The target is a YdhG-like domain-containing protein from Chitinophagaceae.

Target sequence: MEYKVSSYIESLPEVESALAAELRSLICTAMPQVQEKFSFKIPFYHYHGMFCYINYLRKTGGIEVCFCRGKDLLLAYPQLQQNGRNMVAGISLFEMKDIQRKSVSEVLHAAAAWQVEAWQQKRSFLRNKHS

Starting antibody Fv, numbered sequentially along each chain: VH: DVQLQESGPSLVKPSQTLSLTCSVTGDSISYYVWSWIRKFPGNRLEYMGYVNSNGGTYYNPSLKSRISITRDTSKNQYYLDLNSVTTEDTATYYCANIYAGYWGQGTLVTVSA VL: DIVLTQSPATLSVTPGNSVSLSCRASQSVVNILHWYQQKSHESPRLLIKYASQRESGIPSRFSGSGSGTDFTLSINSVETEDFGMYFCQQDFFFQVTFGGGTKLEIK

The predicted pose of the binder on its target:
Amino acid sequence: MEYKVSSYIESLPEVESALAAELRSLICTAMPQVQEKFSFKIPFYHYHGMFCYINYLRKTGGIEVCFCRGKDLLLAYPQLQQNGRNMVAGISLFEMKDIQRKSVSEVLHAAAAWQVEAWQQKRSFLRNKHS
Amino acid sequence: DVQLQESGPSLVKPSQTLSLTCSVTGDSISYYVWSWIRKFPGNRLEYMGYVNSNGGTYYNPSLKSRISITRDTSKNQYYLDLNSVTTEDTATYYCANIYAGYWGQGTLVTVSA
Amino acid sequence: DIVLTQSPATLSVTPGNSVSLSCRASQSVVNILHWYQQKSHESPRLLIKYASQRESGIPSRFSGSGSGTDFTLSINSVETEDFGMYFCQQDFFFQVTFGGGTKLEIK
Repeated sequence: MEYKVSSYIESLPEVESALAAELRSLICTAMPQVQEKFSFKIPFYHYHGMFCYINYLRKTGGIEVCFCRGKDLLLAYPQLQQNGRNMVAGISLFEMKDIQRKSVSEVLHAAAAWQVEAWQQKRSFLRNKHS
Repeated sequence: DVQLQESGPSLVKPSQTLSLTCSVTGDSISYYVWSWIRKFPGNRLEYMGYVNSNGGTYYNPSLKSRISITRDTSKNQYYLDLNSVTTEDTATYYCANIYAGYWGQGTLVTVSA
Repeated sequence: DIVLTQSPATLSVTPGNSVSLSCRASQSVVNILHWYQQKSHESPRLLIKYASQRESGIPSRFSGSGSGTDFTLSINSVETEDFGMYFCQQDFFFQVTFGGGTKLEIK
């Protein structure tokens, strides 16, 4: 586990710290091979490229888990919001019950599986261009 | 302690509409994905479709012209309508939250003249 | 459509022996593959999620493995209560389908 991520999570207000810690656990459980980094002063996760990050919502409070390919998941998961972002869509969490009620674990698994598929399609496309 | 229970007719005549209700207790249907699945004689399962937390729906393409799934959040119920049924629609119908592993008991619907 | 093909259709086993049930997908579902048990006159029971994650309350003799297109449910030392139907189910990218099932019966 990345030391800077632990320090960041501990620095958050009590509810947001608990939310971020649970999200960290869910991310690592869904993708045991995920690479955890501390980038842009937030927890950032790589899994076949840039995958997701945990963001503190300073204006409203709460935590947002943001998916770098979240646009591709919008049809199945209406809890994802783009909020003006092109490819990124996130789930806003204000209390621990939101993690279950907004199906965060299901979205994590779906996003991770899509990340693998999108990575494989990109590699197949590039190989075909050189044949 | 989420519980689901199917209700509706056990016998429907060919060409009519099969209509079922799923009553949910223990949590609000405004959350999660709520599904209909059926089991044919011979133990084959078919996923029919869902309604999601935003009221959006997905339907199995093989049923798309005949199926409708709706909900009433004030009653905490969601519904299946299957139009123009034939004897091939005879099955046990389940409502479910498949991601949480919660299933109703199932209700057998026979389509017969 | 993603087609799930389960084999064998029927598997006869003496209690105490171990078995493996196969599920093959027509295209990759990565790990978005789940296993159910259904006994006569009962609702389906979720055993395994995401290829290998055993659900709470499921005995440790059940395990799942595989990824992509080839998946296996293993039952170590089958007990008499394990007889019944077994289904795989996938929900990769907006589609939900079930396999045709494997009947596990006493030899």

All structures and binding effects described here come from computation rather than measurement.

## Mutant 1

Would light-chain S28K + Q53L give a better binder than the starting design? No, a far worse one is predicted. S28 in CDR-L1 has no steady contact, while Q53 in CDR-L2 hydrogen-bonds to target H109, which a leucine side chain cannot do. The mutant has no reliable pose to show which mutation matters.

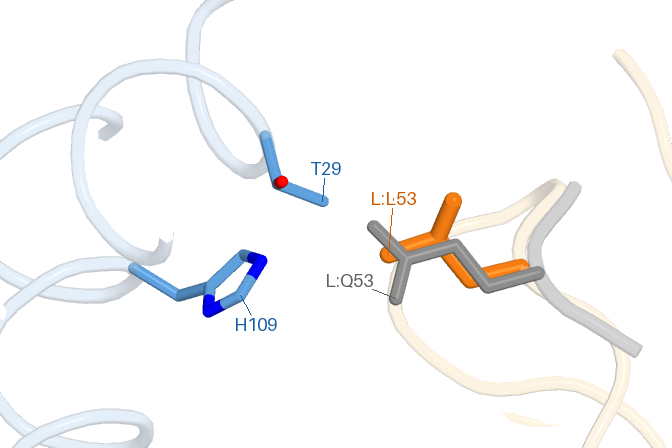
Light-chain Q53L near target T29 and H109, with the old side chain gray, the new one orange and target residues blue. The close-ups each come from a single predicted structure, whose polar contacts are dashed; the discussion ignores those that don't recur across predictions.

## Mutant 2

What is the expected effect of heavy-chain D27Q + Y31I? Binding should fall sharply. Both CDR-H1 residues hold target R101, D27 by a salt bridge and Y31 by packing and a hydrogen bond. The mutant cannot be placed with confidence, plausibly because both the charge and the phenol ring are gone.

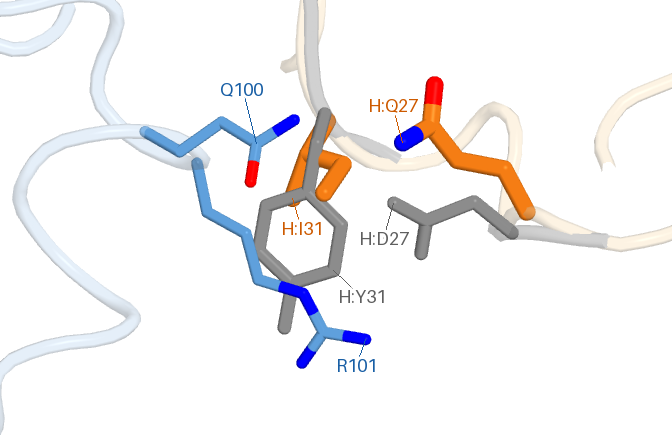
Heavy-chain D27Q + Y31I overlaid on the earlier pose, with target Q100 and R101.

## Mutant 3

How does complex formation fare with heavy-chain Y32H + light-chain F92A? It is predicted to be strongly disfavoured. Y32 in CDR-H1 rests against target Q100 and R101, and F92 in CDR-L3 against target A113 and E117. Shrinking both may leave too little packing surface, though the new pose is uncertain.

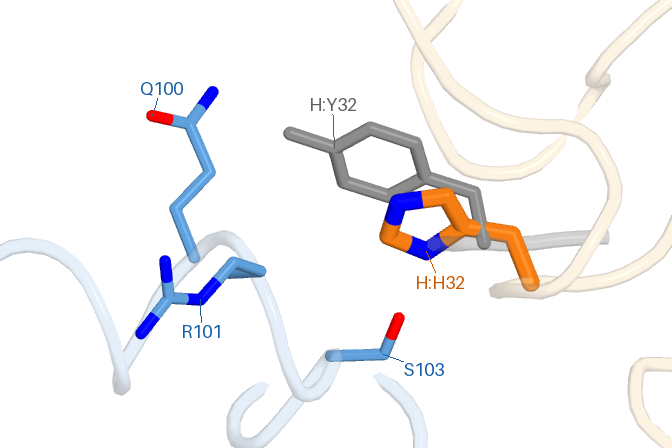
Heavy-chain Y32H beside target Q100, R101 and S103.

## Mutant 4

How does heavy-chain A100N + light-chain F94A change binding? It boosts predicted binding. In CDR-H3, N100 hydrogen-bonds to the backbone of target Q100, where alanine had no steady contact. In CDR-L3, A94 only grazes target L75 and A76, which phenylalanine packed against.

The antibody shifts, giving up some contacts while heavy-chain V33 and Y50 settle against target P78 and that tyrosine bonds to the backbone of target L75. Removing the bulky ring may permit this seating, but neither mutation is tested alone. Both carry forward in what is now the best design so far.

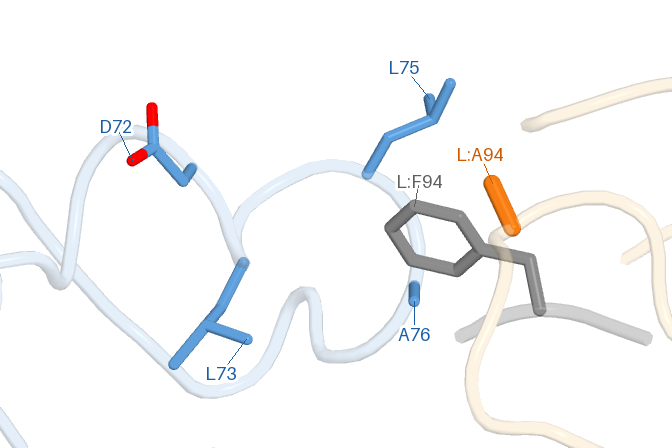
Light-chain F94A near target L75 and A76.

## Mutant 5

Would heavy-chain V33Y + light-chain V30I improve on that? No, the predicted binder is worse. Y33 in CDR-H1 trades packing on target P78 for a bond to the backbone of target A76, and I30 in CDR-L1 reaches target V116 as well as A113. However, the pose moves, and heavy-chain Y50 and N52 lose their bonds to the target backbone, which may outweigh the gains.

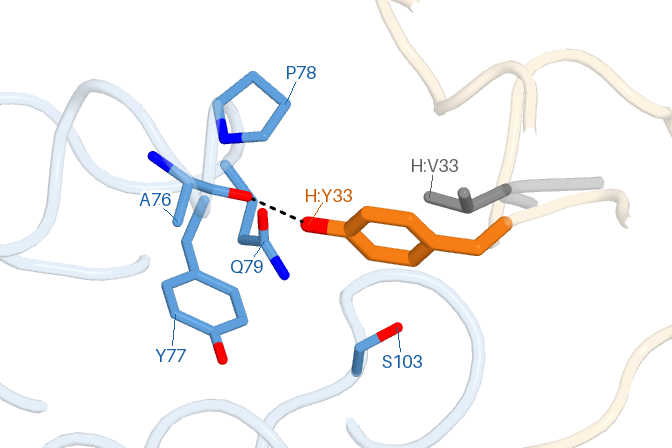
Heavy-chain V33Y near target A76, Y77 and P78, with the old binder overlaid on the new pose.

## Mutant 6

What should we expect from heavy-chain D27Q + N52M? Binding is expected to diminish greatly. Glutamine lacks the charge that pairs with target R101, and methionine cannot reproduce the hydrogen bond from N52 in CDR-H2 to the backbone of target P78. No dependable pose emerges, and either loss could be responsible.

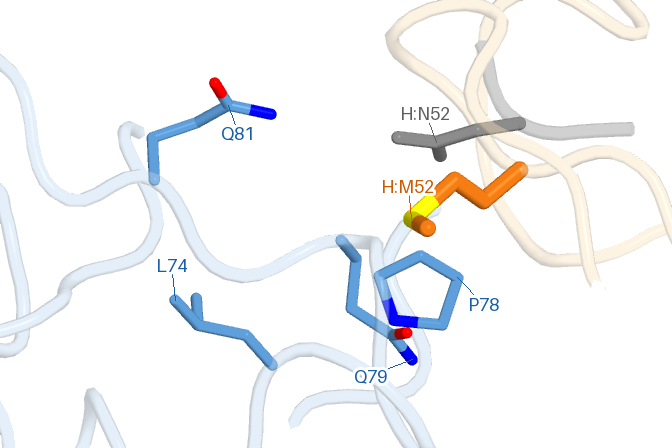
Heavy-chain N52M overlaid on the earlier pose, near target P78, Q79 and Q81.

## Mutant 7

Is the complex favoured by heavy-chain N100S + light-chain D91M? The prediction strongly disfavours it and leaves its geometry unresolved. Serine may be too short to bond to the backbone of target Q100 as N100 does. D91 in CDR-L3 bonds to target Y77 through its own backbone, an arrangement that a longer methionine might disturb.

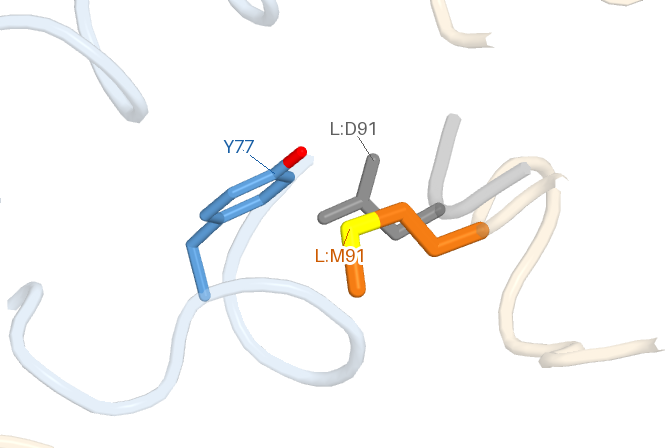
Light-chain D91M overlaid on the earlier pose, beside target Y77.

## Mutant 8

What does heavy-chain Y99Q + light-chain S28D do to binding? It severely erodes it in the model. Y99 in CDR-H3 packs against target Y77 and S103 and bonds to the backbone of target A76, whereas Q99 lies against target E106. Light-chain position 28 stays marginal, brushing target Q120 instead of E117. As the pose shifts, heavy-chain V33 and Y50 leave target P78, suggesting that Y99 helps seat the antibody.

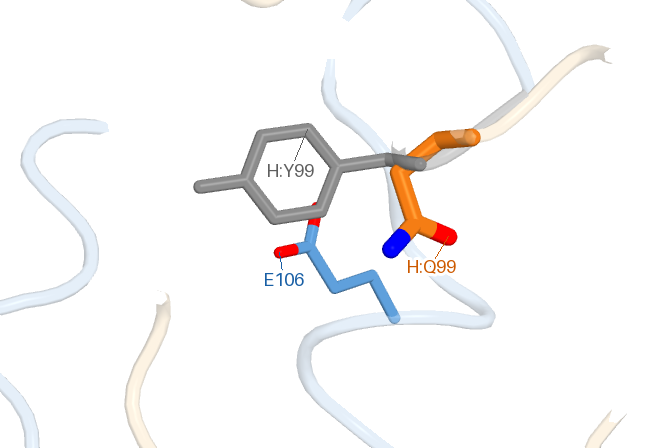
Heavy-chain Y99Q near target E106, with the old binder overlaid on the new pose.

## Mutant 9

Would light-chain K49R + F92V be a better binder to order? No, it is predicted to be worse. At framework position 49, arginine keeps lysine's salt bridge to target E106. V92, however, loses the ring's packing on target A113 and W114, which seems the likelier cost. The antibody also moves, pulling heavy-chain V33 and Y50 off target P78.

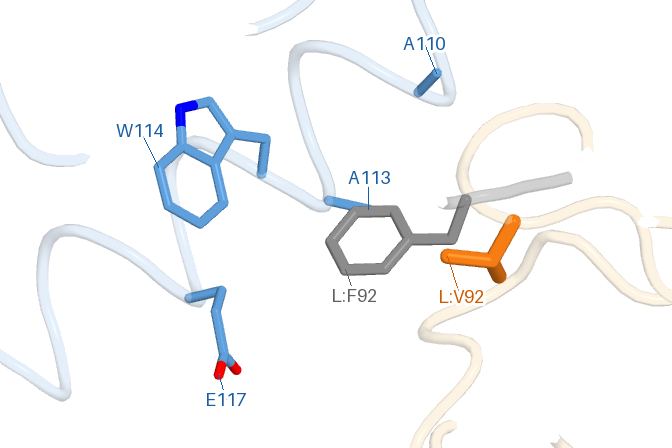
Light-chain F92V facing target A113, W114 and E117.

## Mutant 10

What effect is expected of heavy-chain N54D + light-chain F92G? Binding should be much weaker, and the mutant finds no convincing placement. N54 in CDR-H2 only skims target Q81, so its contacts explain little. Glycine removes the side chain that covers target A113 and W114, and may also loosen CDR-L3.

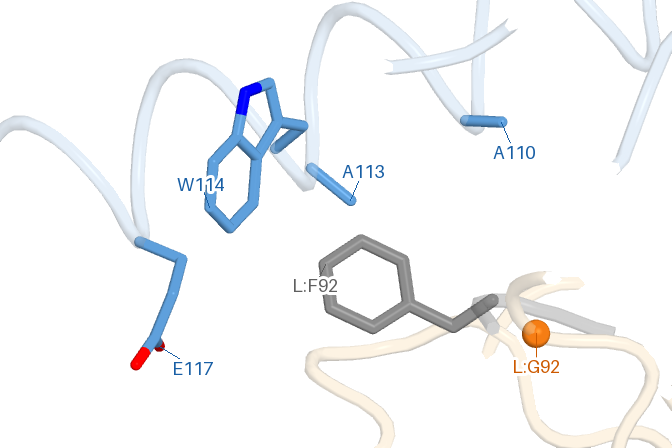
Light-chain F92G opposite target A113, W114 and E117.

## Mutant 11

How does heavy-chain D27R + light-chain Q53T affect complex formation? It is predicted to become far less favourable. Q53 now makes only glancing contact with target H109, while D27 still pairs with target R101. Replacing that attraction with two positive charges is a plausible cause, although no trustworthy pose confirms it.

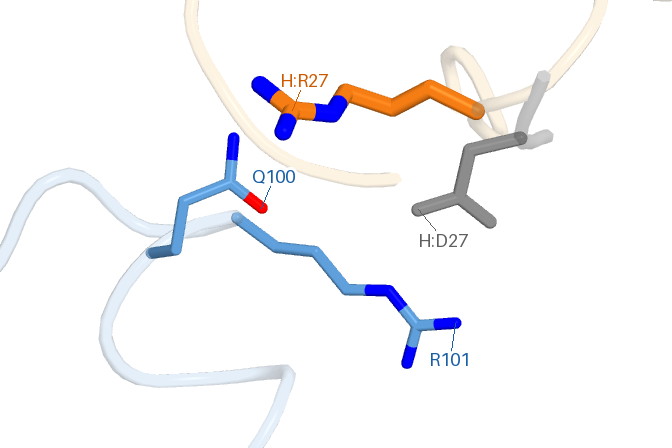
Heavy-chain D27R overlaid on the earlier pose, with target Q100 and R101.

## Mutant 12

How does binding respond to heavy-chain Y31S + light-chain V30I? Predicted binding drops steeply, and the pose is undetermined. Serine removes the ring lying against target R101, while isoleucine adds bulk where V30 meets target A113. Each position has already changed in another losing pair, so their effects remain entangled.

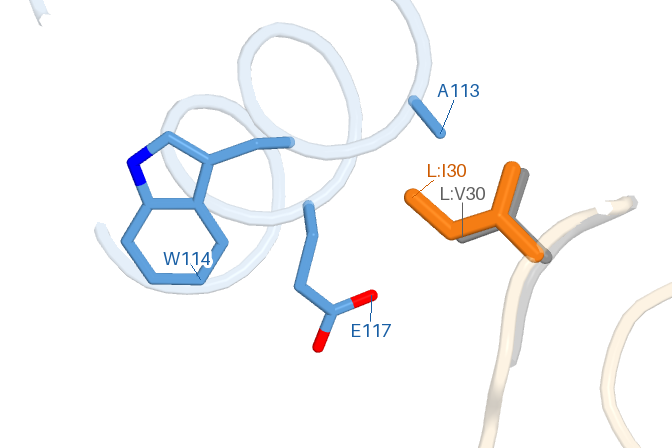
Light-chain V30I overlaid on the earlier pose, near target A113, W114 and E117.

## Mutant 13

Would heavy-chain N100S + light-chain F92V make a better binder? No, it is modelled as far worse. S100 loses the bond to the backbone of target Q100, V92 loses target A113 and W114, and the pose shifts. F92V fared less badly alongside light-chain K49R, which hints that shortening heavy-chain N100 has a cost of its own.

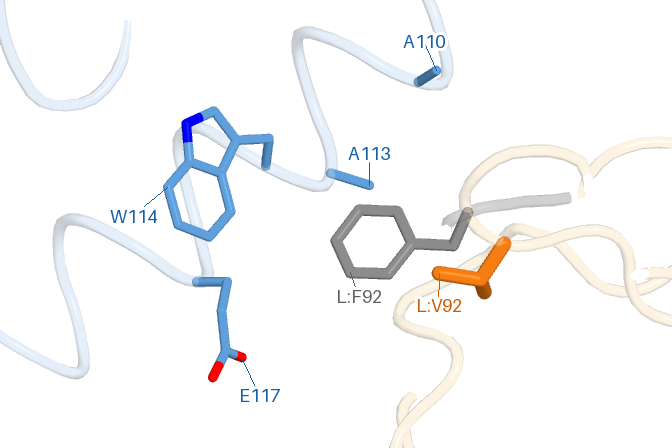
Light-chain F92V near target A110, A113 and W114.

## Mutant 14

What is the expected effect of light-chain Q53E + D91S? It should enhance binding. E53 hydrogen-bonds to target H109, which glutamine was only brushing, and a carboxylate is a good acceptor for histidine. S91 keeps the backbone bond to target Y77 and adds one through its hydroxyl. Removing a negative charge near target E106 may also help. Either mutation could drive the gain, and both are kept in the best design so far.

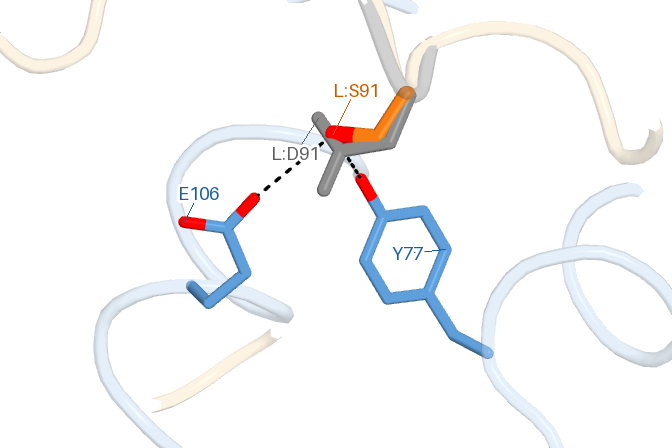
Light-chain D91S beside target Y77 and E106.

## Mutant 15

What happens to the complex with light-chain S91D + A94F? Its formation is predicted to be heavily disfavoured. With both starting residues restored, D91 has no steady hold on target Y77, and F94 touches target A76 alone, whereas A94 had come to pack on target L75 too. The pose shifts, and heavy-chain V33, Y50 and N52 lose contacts with target P78. Small residues appear to suit this pair of positions.

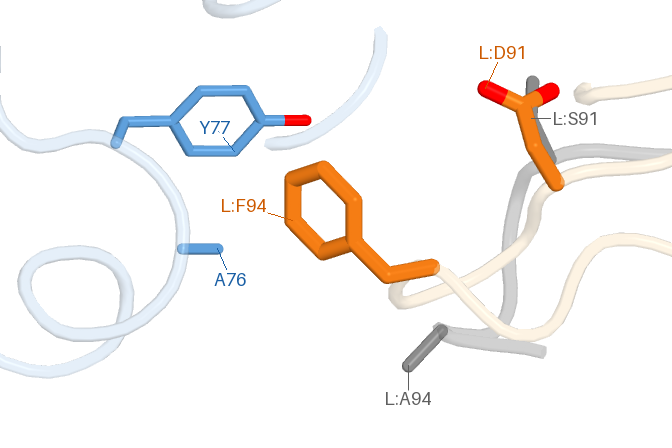
Light-chain S91D + A94F near target A76 and Y77, with the old binder overlaid on the new pose.

## Mutant 16

How does heavy-chain Y99R + light-chain F92Y alter binding? It greatly erodes predicted binding. R99 forms a salt bridge with target E106 but gives up target A76, Y77 and S103. Y92 hydrogen-bonds to target E117 but no longer packs on target A113, W114 and E117. The antibody moves and loosens its grip on target P78, so the new polar contacts apparently cannot repay the lost packing.

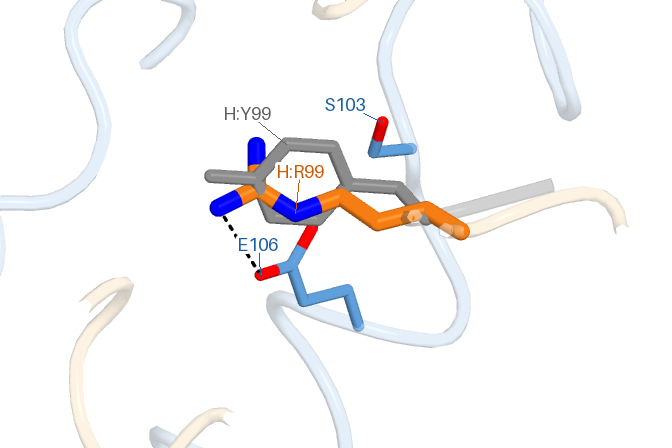
Heavy-chain Y99R near target S103 and E106, with the old binder overlaid on the new pose.

## Mutant 17

Would heavy-chain Y31S + light-chain Y50N beat the best design so far? No, the prediction is a far worse binder. S31 still touches target R101. In CDR-L2, Y50 bonds to target E106 and packs against it and target H109, whereas N50 only grazes that histidine. Light-chain I32 also loses target H109. Heavy-chain N100 gains bonds to target Q100 and R101, seemingly too little to replace two aromatic rings.

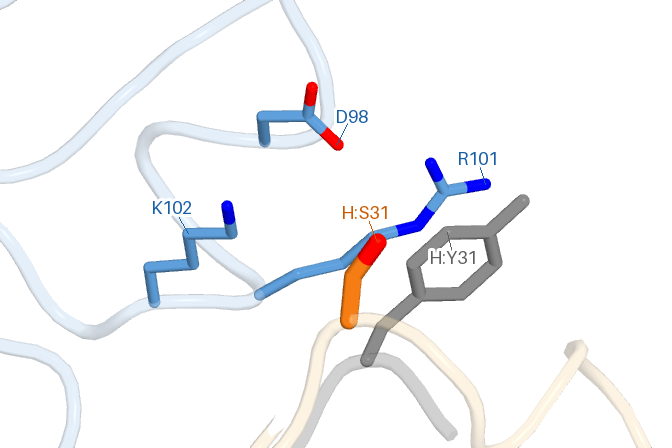
Heavy-chain Y31S near target D98, R101 and K102.

## What the target favours

The best design overall is mutant 14, combining heavy-chain A100N with light-chain Q53E + D91S + F94A. It is predicted to bind far better than the starting design, with a confidently modelled interface.

Final sequence: VH: DVQLQESGPSLVKPSQTLSLTCSVTGDSISYYVWSWIRKFPGNRLEYMGYVNSNGGTYYNPSLKSRISITRDTSKNQYYLDLNSVTTEDTATYYCANIYNGYWGQGTLVTVSA VL: DIVLTQSPATLSVTPGNSVSLSCRASQSVVNILHWYQQKSHESPRLLIKYASERESGIPSRFSGSGSGTDFTLSINSVETEDFGMYFCQQSFFAQVTFGGGTKLEIK

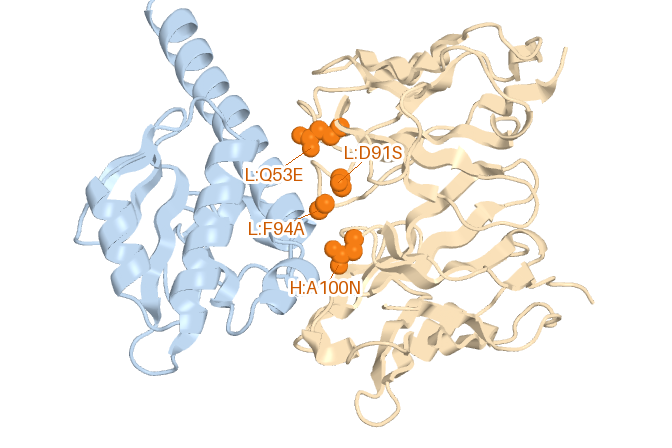
The final complex, with the target pale blue, the binder pale orange and side chains that differ from the start as orange spheres.

Because mutations always come in pairs, preferences at single positions are inferences. Around target L75 to P78, the predictions favour small light-chain residues, S91 and A94, with heavy-chain V33, Y50, N52 and Y58 supplying packing or bonds to the target backbone. Heavy-chain Y99 adds both, using a ring and a hydroxyl.

Around target Q100, R101 and S103, they favour an acid at heavy-chain 27, tyrosines at heavy-chain 31, 32 and 102, and an amide at heavy-chain 100 that reaches the target backbone. Along the target helix from E106 to E117, they favour light-chain Y50 and F92 for aromatic packing, V30 and I32 for nonpolar contact, and E53 as an acceptor for target H109.

The predictions argue against removing the charge at heavy-chain 27, enlarging heavy-chain 33 or light-chain 91 and 94, and replacing heavy-chain Y99 or light-chain Y50 and F92. Even a new hydrogen bond or salt bridge looks a poor trade when it comes with lost packing around target P78.